Biochemist: How does a binder hold a site that mixes greasy side chains with charged ones and a strand of polar backbone? That is the problem posed by 3-hydroxylacyl-ACP dehydratase from Pseudomonadota, and our binder is a nanobody.

The target: MSATIDHARIAALIPHAGTMCLLDSVLHWDGTGIRCSARNHHDPANPLRGPQGLGMLAGIEYCAQAMAVHGALLAEAVGERLAPGYLAAVRGVRLQGERLDTVPGPLLAEARRLMGQGGLLMYEVTLYDGDERLLLEGRITVAERGGETA

The starting nanobody: QVQLQESGGGLVQAGGSLRVSCAASGRTVSELNTAWFRQAPGKEREFLAAMGWDGSILYGDSVRGRFTISRDYAKNSVDLQLDGLRPEDTAVYYCAANAMLFISVSPELYAYWGQGTQVTVSS

A model of the two together, with the target as the first chain:
Amino acid sequence: MSATIDHARIAALIPHAGTMCLLDSVLHWDGTGIRCSARNHHDPANPLRGPQGLGMLAGIEYCAQAMAVHGALLAEAVGERLAPGYLAAVRGVRLQGERLDTVPGPLLAEARRLMGQGGLLMYEVTLYDGDERLLLEGRITVAERGGETA
Amino acid sequence: QVQLQESGGGLVQAGGSLRVSCAASGRTVSELNTAWFRQAPGKEREFLAAMGWDGSILYGDSVRGRFTISRDYAKNSVDLQLDGLRPEDTAVYYCAANAMLFISVSPELYAYWGQGTQVTVSS
């Protein structure tokens, strides 16, 4: 329904602030999926950078945030809030290259919901460069937090 | 950049306890997911526990009920209390951190690692 959602709105939908909120906009979403853009993979202040730069596997977080935004938008549509969770499984990961910080142009992060039942959500995720060439694909299972609290 | 330093390892008899600590610098522990892993010689790195930036907690199945993760804002640390230690708990214990939205059981998703602290449990 909504065409574009900006960074400020994304930051309000997921519980992240500043540089930890990686996505700069939602380009499209519906009941089954979402596509987002990001432009900070070259930024030295990117919080995912390790000593070796920004590895391609960091693309999982871009996709996980897209998934969280999608979940938050779906929850908001029925007057609810996104439930907390953790990455219970990351499977079927294929990478096209080693470093994300050398990829030219914007990133496009997609998440498509495959199933959701019993406190588990499974998404098929993909990351593309600005020419829609595949950088990363995989499946992410998010589980509701198990109820253990400090 | 984030730096992690583990401490508190050592030698202990079976049934004993140790507390290992992971002090962070560069960022506060409230901005990080922090996890503890261990690795015995010849084995893969095993997830033990994680503390999310939001205070959420996850334990690995093999240590549930025996290990307790906690966060100390004054020391800027994430600690793991190791109770009921057994010889098979002997390993190097590693602290790891990332700034991702979700905590993860996969060591590949952690950008920052400490040097490790040895825990040895004698029979």
């Amino acid at each position: 329904m909504s065409a574009t959602i900006d960074h400020a709105r994304i930051a309000a939908l997921i519980p992240h602030a500043g540089t930890m909120c990686l996505l700069d906009s939602v380009l499209h979403w519906d009941g089954t999926g979402i596509r987002c853009s990001a432009r900070n993979h070259h930024d030295p202040a990117n919080p995912l950078r390790g000593p070796q730069g920004l590895g391609m596997l960091a693309g999982i977080e871009y996709c996980a945030q897209a998934m969280a935004v999608h979940g938050a938008l779906l929850a908001e549509a029925v007057g609810e809030r996104l439930a907390p969770g953790y990455l219970a499984a990351v499977r079927g990961v294929r990478l096209q290259g080693e470093r994300l910080d050398t990829v030219p142009g914007p990133l496009l992060a997609e998440a498509r919901r495959l199933m959701g039942q019993g406190g588990l959500l499974m998404y098929e995720v993909t990351l593309y460069d600005g020419d829609e060439r595949l950088l990363l694909e995989g499946r992410i299972t998010v589980a509701e937090r198990g109820g253990e609290t400090a | 950049q984030v730096q992690l330093q583990e401490s508190g390892g050592g030698l202990v008899q079976a049934g004993g306890s140790l507390r290992v600590s992971c002090a962070a610098s560069g960022r506060t522990v409230s901005e990080l997911n922090t996890a503890w892993f261990r690795q015995a010689p010849g084995k893969e790195r095993e997830f033990l526990a994680a503390m999310g930036w939001d205070g959420s907690i996850l334990y690995g199945d093999s240590v549930r009920g025996r290990f307790t993760i906690s966060r100390d804002y004054a020391k800027n640390s994430v600690d793991l209390q190791l109770d009921g230690l057994r010889p098979e708990d002997t390993a190097v214990y590693y602290c790891a951190a990332n700034a991702m939205l979700f905590i993860s059981v996969s060591p590949e998703l952690y950008a920052y690692w400490g040097q490790g602290t040895q825990v040895t449990v004698s029979s």

Structural biologist: Any polar group buried there needs a partner to replace its water. Every structure and binding effect we discuss is computed, not measured. Numbering runs sequentially along each chain, with no antibody scheme.

Biochemist: The binder's Leu101, in CDR3, packs against the target's Pro15, His16 and Gln65, and its backbone hydrogen-bonds to His16 and Glu61. Is L101Q affinity-enhancing, affinity-reducing or neutral?

Structural biologist: Affinity-reducing, by prediction, so we keep leucine. The mutant has no reliable docked structure, but a polar amide plausibly suits this partly greasy spot poorly.

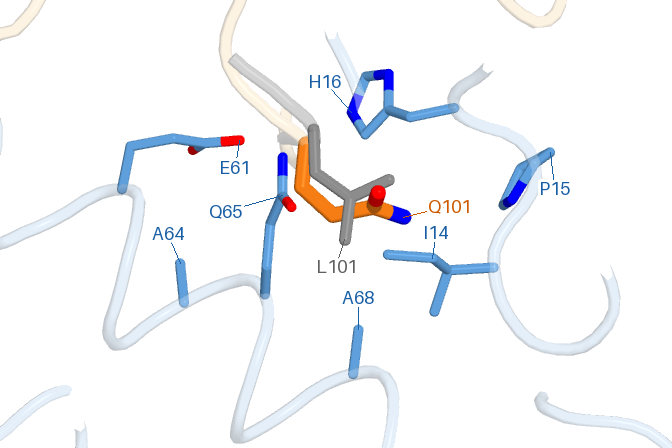
L101Q near the target's Pro15, His16, Glu61 and Gln65, with the old side chain gray, the new one orange and target residues blue. Here and below, any dashes link polar atoms that lie close in one sampled model; the description keeps to bonds found in a majority of the models.

Biochemist: Trp53, in CDR2, rests on the target's Pro15 and His16. Would W53Y strengthen the grip?

Structural biologist: No, predicted binding stays roughly where it was, and tryptophan stays. Tyrosine touches the same residues and adds a hydrogen bond to His16, so either ring seems adequate.

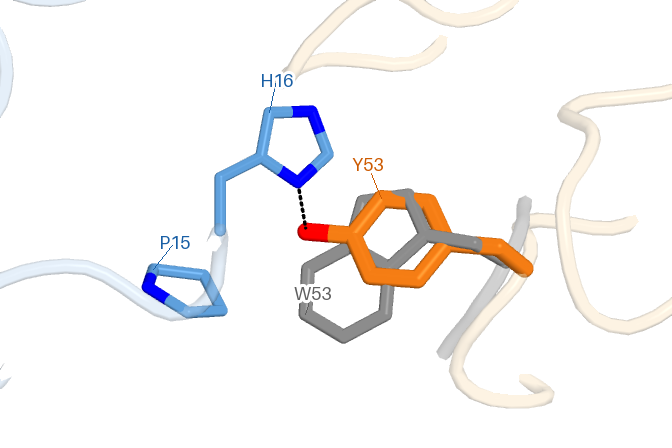
W53Y beside the target's Pro15 and His16.

Biochemist: Ile103, in CDR3, leans on the target's Tyr86 and pairs backbone to backbone with Leu87. Should I expect I103L to boost binding?

Structural biologist: No, expect no change, so isoleucine remains. Leucine loses the Tyr86 contact but preserves the backbone pairing, which may matter more.

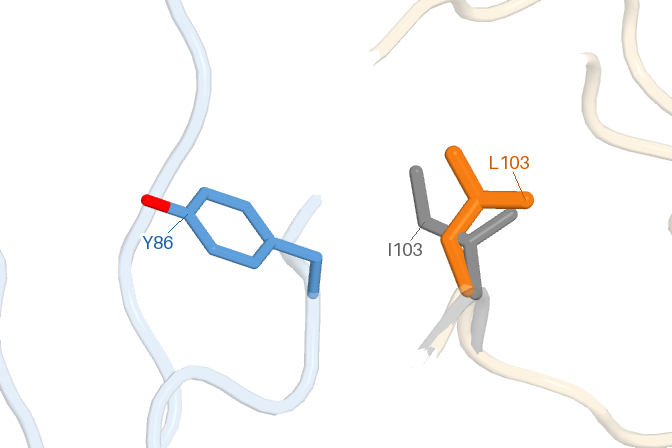
I103L beside the target's Tyr86.

Biochemist: Val105, also in CDR3, only grazes the target's Leu87 and Ala88. Does V105L damage binding?

Structural biologist: It doesn't; modelled binding is stable, and we retain valine. Leucine also brushes Tyr86, apparently too lightly to help.

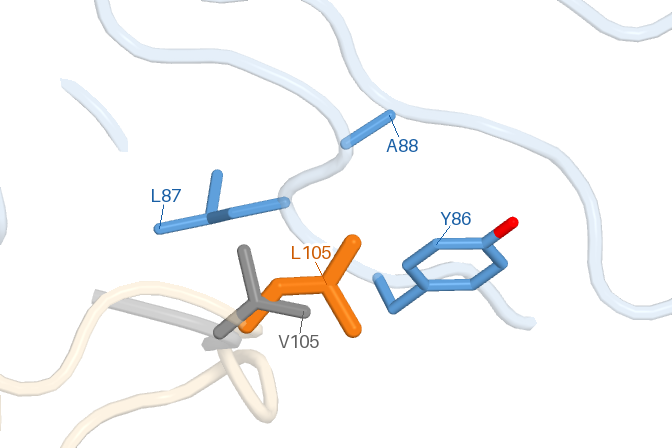
V105L near the target's Tyr86, Leu87 and Ala88.

Biochemist: Leu58, in CDR2, sits against the target's Tyr86. A colleague thinks L58M binds more poorly than the running best. True?

Structural biologist: Yes, the prediction agrees, and we drop the swap. No trustworthy pose emerges, so I can only guess that branched leucine fits the ring better than flexible methionine.

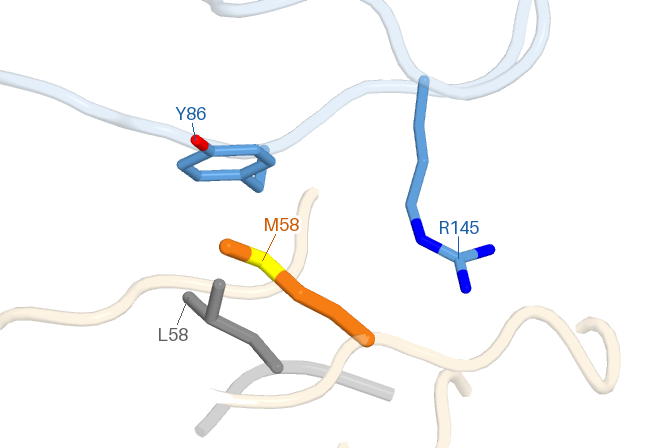
L58M near the target's Tyr86 and Arg145.

Biochemist: Phe102, in CDR3, contacts the target's Ala64, Met67, Ala68, Gly85, Tyr86 and Leu87. Imagine a mutant differing only by F102R. How does its affinity compare?

Structural biologist: Predicted affinity is far higher, making this the running best. Arginine lies against Gly85, Leu87 and Val142. The binder's Trp53 gains Met20, Leu101 gains Ile14 while losing its backbone bond to His16, and Val105 pairs with Leu87's backbone. Arginine itself touches less, so the benefit may come from letting the loop reseat.

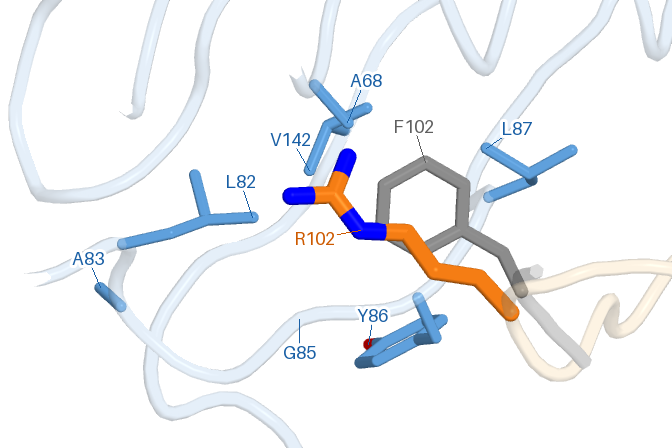
F102R among the target's Gly85, Tyr86, Leu87 and Val142.

Biochemist: With Arg102 on the target's Gly85, Leu87 and Val142, how would you classify R102E?

Structural biologist: Strongly affinity-reducing in the model, so arginine stays. The mutant cannot be placed with confidence. A shorter, negative side chain may find no partner here, which suggests polarity alone is insufficient.

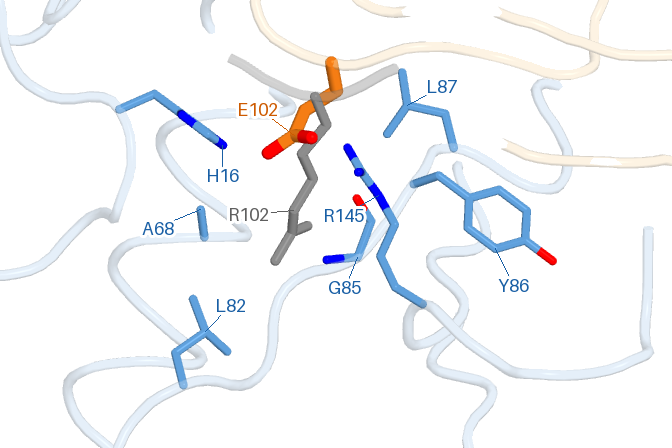
R102E near the target's Gly85, Tyr86, Leu87 and Arg145.

Biochemist: Ser106, in CDR3, hardly reaches the target's Val90. Would S106I tighten the hold?

Structural biologist: Yes, it is predicted to strengthen binding, and it joins the running best. Isoleucine covers Ala88, Ala89 and Val90, probably burying a nonpolar patch that serine leaves open. The binder's Arg102 also gains a hydrogen bond to Ala83's backbone.

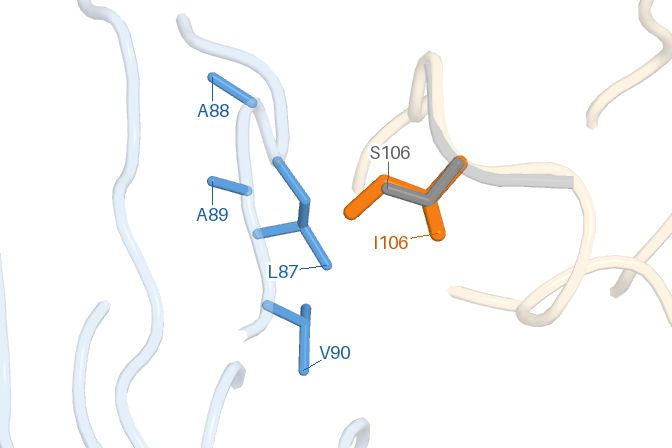
S106I beside the target's Ala88, Ala89 and Val90.

Biochemist: Tyr112, in CDR3, hydrogen-bonds to the backbone of the target's Arg49 and packs against Gly50. Is a boost likely from Y112R?

Structural biologist: No, expect about the same binding, so tyrosine remains. Arginine merely skims Pro51, hinting that the lost contacts contribute little.

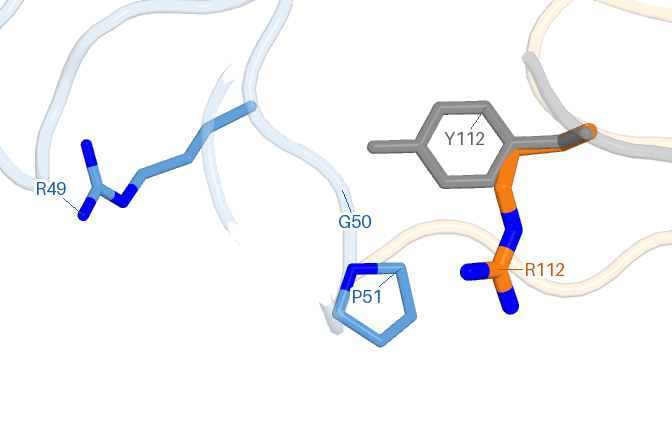
Y112R near the target's Arg49, Gly50 and Pro51.

Biochemist: Ile106 covers the target's Ala88, Ala89 and Val90. Assess whether I106F harms binding.

Structural biologist: It does; predicted binding suffers badly, and we keep isoleucine. Phenylalanine touches the same residues, but the binder's Arg102 and Ser104 lose their hydrogen bonds to the target's backbone, and Leu101 leaves Ile14. Despite new packing elsewhere, the bulky ring seems to displace the loop.

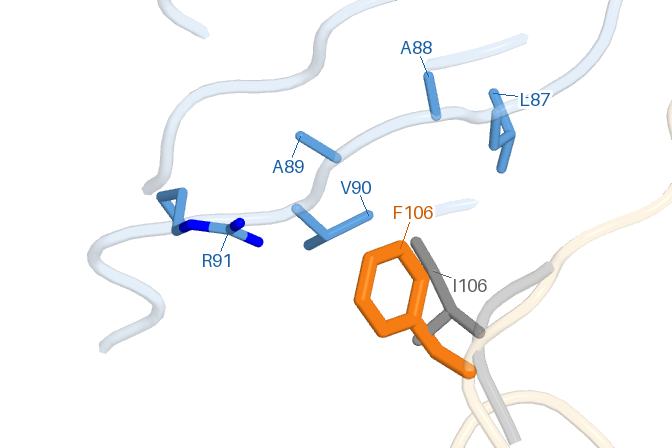
I106F beside the target's Ala88, Ala89 and Val90.

Biochemist: Ser104, in CDR3, hydrogen-bonds to the backbone of the target's Leu87. My colleague expects S104L to bind more weakly. Do you?

Structural biologist: Yes, computed binding is weaker, so serine stays. Leucine packs on Leu87 but has no hydroxyl for that bond, and Arg102 loses its bond to Ala83. Added greasy contact apparently cannot compensate.

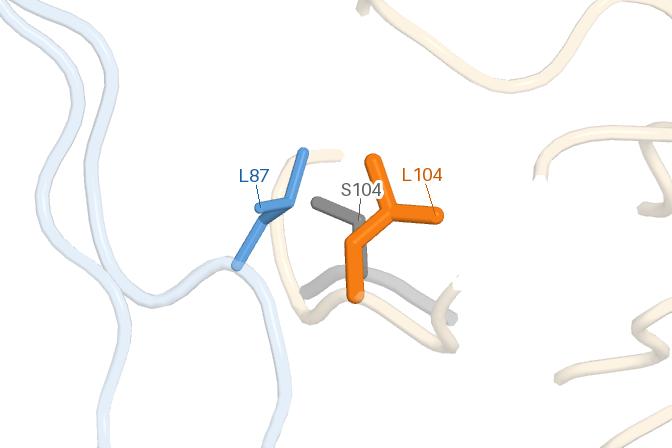
S104L beside the target's Leu87.

Biochemist: Tyr112 still meets the target's Arg49 backbone and Gly50. Suppose the only difference is Y112Q. What happens to affinity?

Structural biologist: It is comparable in the prediction, and the swap is not adopted. Glutamine makes no lasting target contact, so this position again looks dispensable.

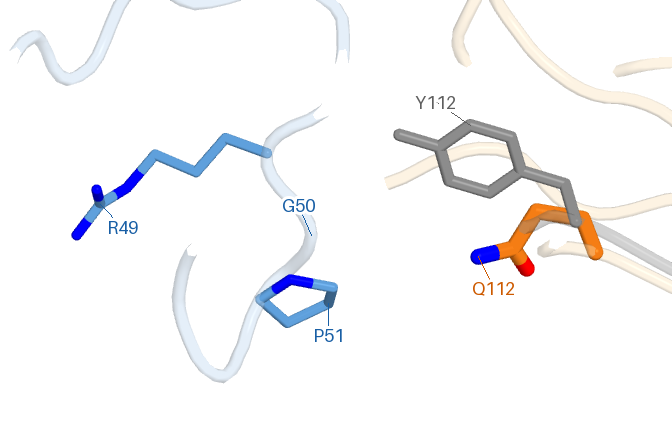
Y112Q near the target's Arg49, Gly50 and Pro51.

Biochemist: Ser56, in CDR2, just brushes the target's Glu148. Is S56D enhancing, reducing or neutral?

Structural biologist: Affinity-enhancing, as modelled, and it enters the running best. Aspartate has no persistent contact with the target, so the contacts leave this gain unexplained.

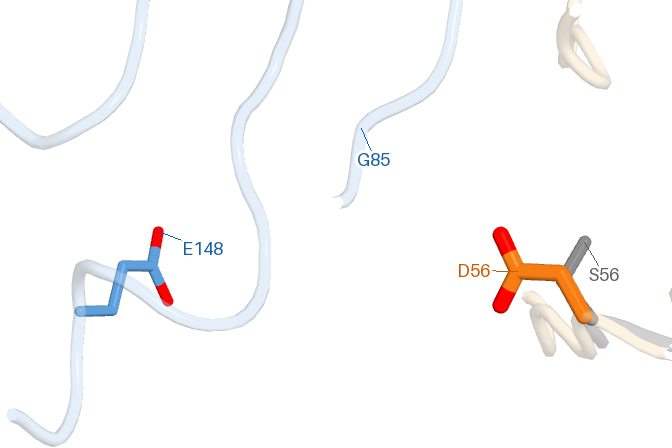
S56D near the target's Gly85 and Glu148.

Biochemist: Met100, in CDR3, lies against the target's Glu61. Would M100G strengthen the grip?

Structural biologist: No, it weakens the predicted grip, and methionine stays. The backbones of Gly100 and Leu101 bond to His16, but the Glu61 packing goes, Trp53 leaves Ala17 and Met20, and Ser104 stops packing on Leu87. Glycine probably leaves a gap and loosens the loop.

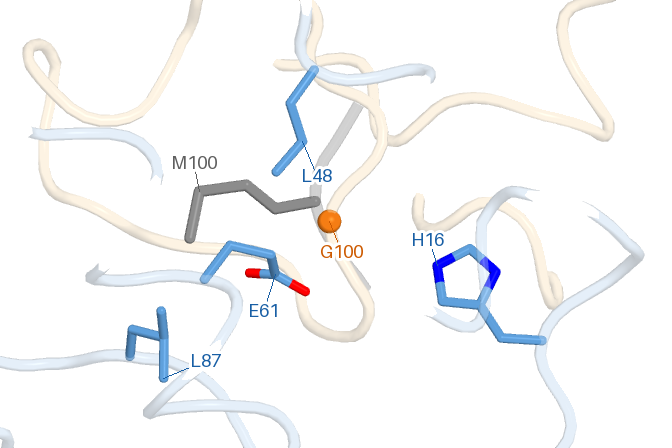
M100G near the target's His16, Leu48 and Glu61.

Biochemist: Arg102 now hydrogen-bonds to the backbone of the target's Ala83 and rests on Gly85. Should I expect a boost from R102F in this background?

Structural biologist: No, expect a steep decline; we keep arginine. Phenylalanine contacts Ala64, Ala68, Gly85, Tyr86 and Leu87, but cannot donate the bond to Ala83. The binder's Trp53 and Ser104 also lose packing, so the ring may seat the loop less well.

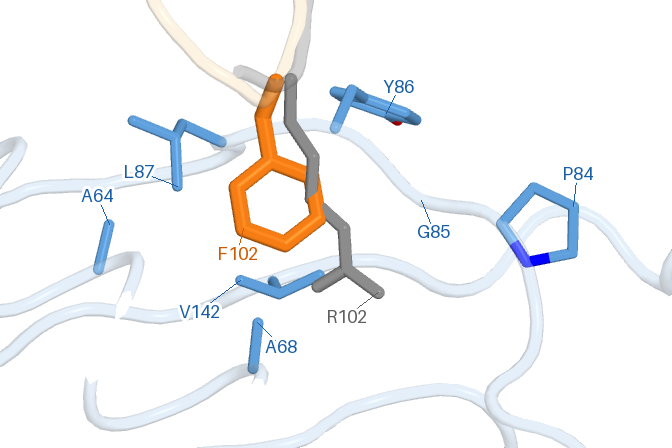
R102F among the target's Ala64, Ala68, Gly85, Tyr86 and Leu87.

Biochemist: Starting from that same Arg102, on the target's Ala83 and Gly85, does R102L damage binding?

Structural biologist: It does, severely in the model, and is discarded. Leucine packs against Gly85, Tyr86, Leu87 and Val142, without the Ala83 bond. Taken with glutamate and phenylalanine, this suggests a need for arginine's reach and positive, hydrogen-donating tip.

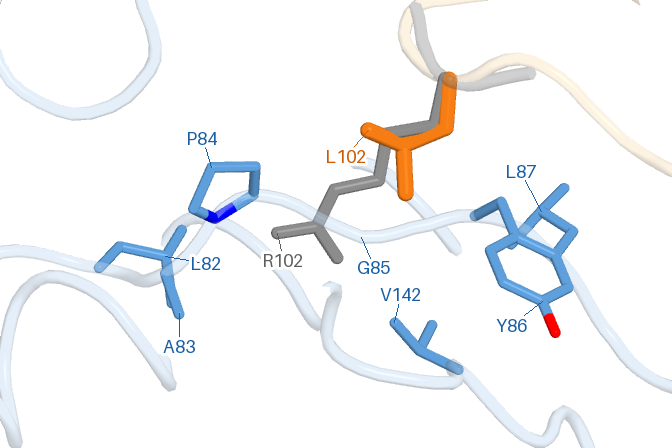
R102L among the target's Gly85, Tyr86, Leu87 and Val142.

Biochemist: Val105 now packs against the target's Tyr86 and Ala88 and pairs with Leu87's backbone. Is my colleague right that V105K binds more poorly?

Structural biologist: Yes, going by the prediction, so valine stays. Lysine keeps only Tyr86, losing the backbone pairing, and the binder's Ile106 slips off Ala88. Since leucine was tolerated earlier, this position probably prefers a nonpolar side chain.

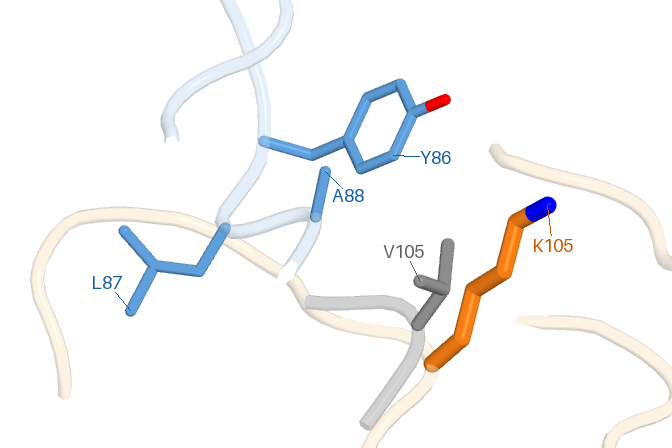
V105K near the target's Tyr86, Leu87 and Ala88.

Biochemist: Leu101 now touches the target's Ile14, His16 and Gln65, with a backbone bond to Glu61. Picture the running best with only L101F added. How does it compare?

Structural biologist: Predicted affinity is roughly unchanged, and leucine remains. Phenylalanine keeps Ile14 and the Glu61 bond, trading His16 and Gln65 for Ala68 and Leu82. Given the glutamine result, hydrophobicity seems to matter more than shape.

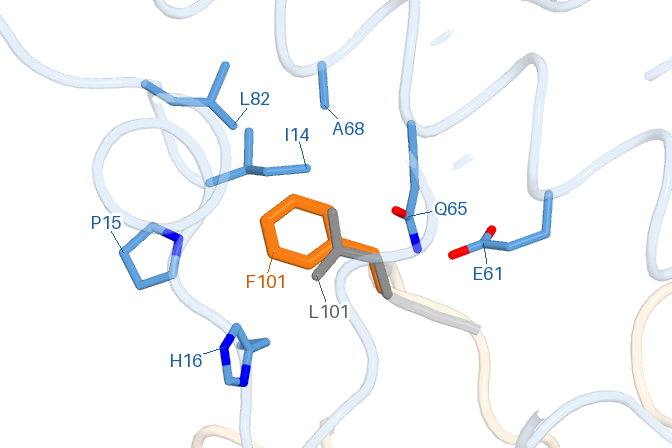
L101F among the target's Ile14, His16, Glu61, Ala68 and Leu82.

Biochemist: Which design comes out best overall?

Structural biologist: The S56D/F102R/S106I mutant, with a confidently modelled interface and far better predicted binding than the start.

Its sequence: QVQLQESGGGLVQAGGSLRVSCAASGRTVSELNTAWFRQAPGKEREFLAAMGWDGDILYGDSVRGRFTISRDYAKNSVDLQLDGLRPEDTAVYYCAANAMLRISVIPELYAYWGQGTQVTVSS

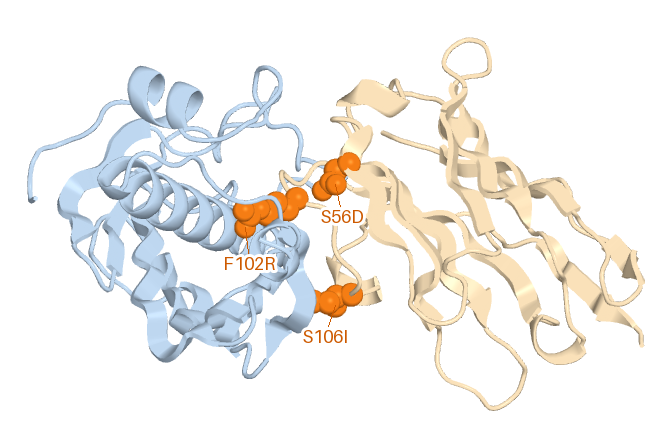
The whole final complex, with the target pale blue, the binder pale orange and the side chains that differ from the start as orange spheres.

Biochemist: So what does this target want from a binder?

Structural biologist: The predictions favor a CDR3 laid along the target's Gly85 to Val90, with binder positions 103 and 105 pairing with Leu87's backbone and Ser104 adding its hydroxyl. They favor arginine at 102, reaching Ala83's backbone, hydrophobic side chains at 101 and 105, methionine at 100 against Glu61, and isoleucine at 106 on the nonpolar patch. In CDR2, they favor an aromatic at 53 by Pro15 and His16, leucine at 58 on Tyr86 and, for unclear reasons, aspartate at 56. Position 112 looks permissive.

They argue against phenylalanine, leucine or glutamate at 102, phenylalanine at 106, glutamine at 101, lysine at 105, leucine at 104, glycine at 100 and methionine at 58. Above all, avoid buying extra greasy contact at the cost of hydrogen bonds to the target's backbone at Ala83 and Leu87.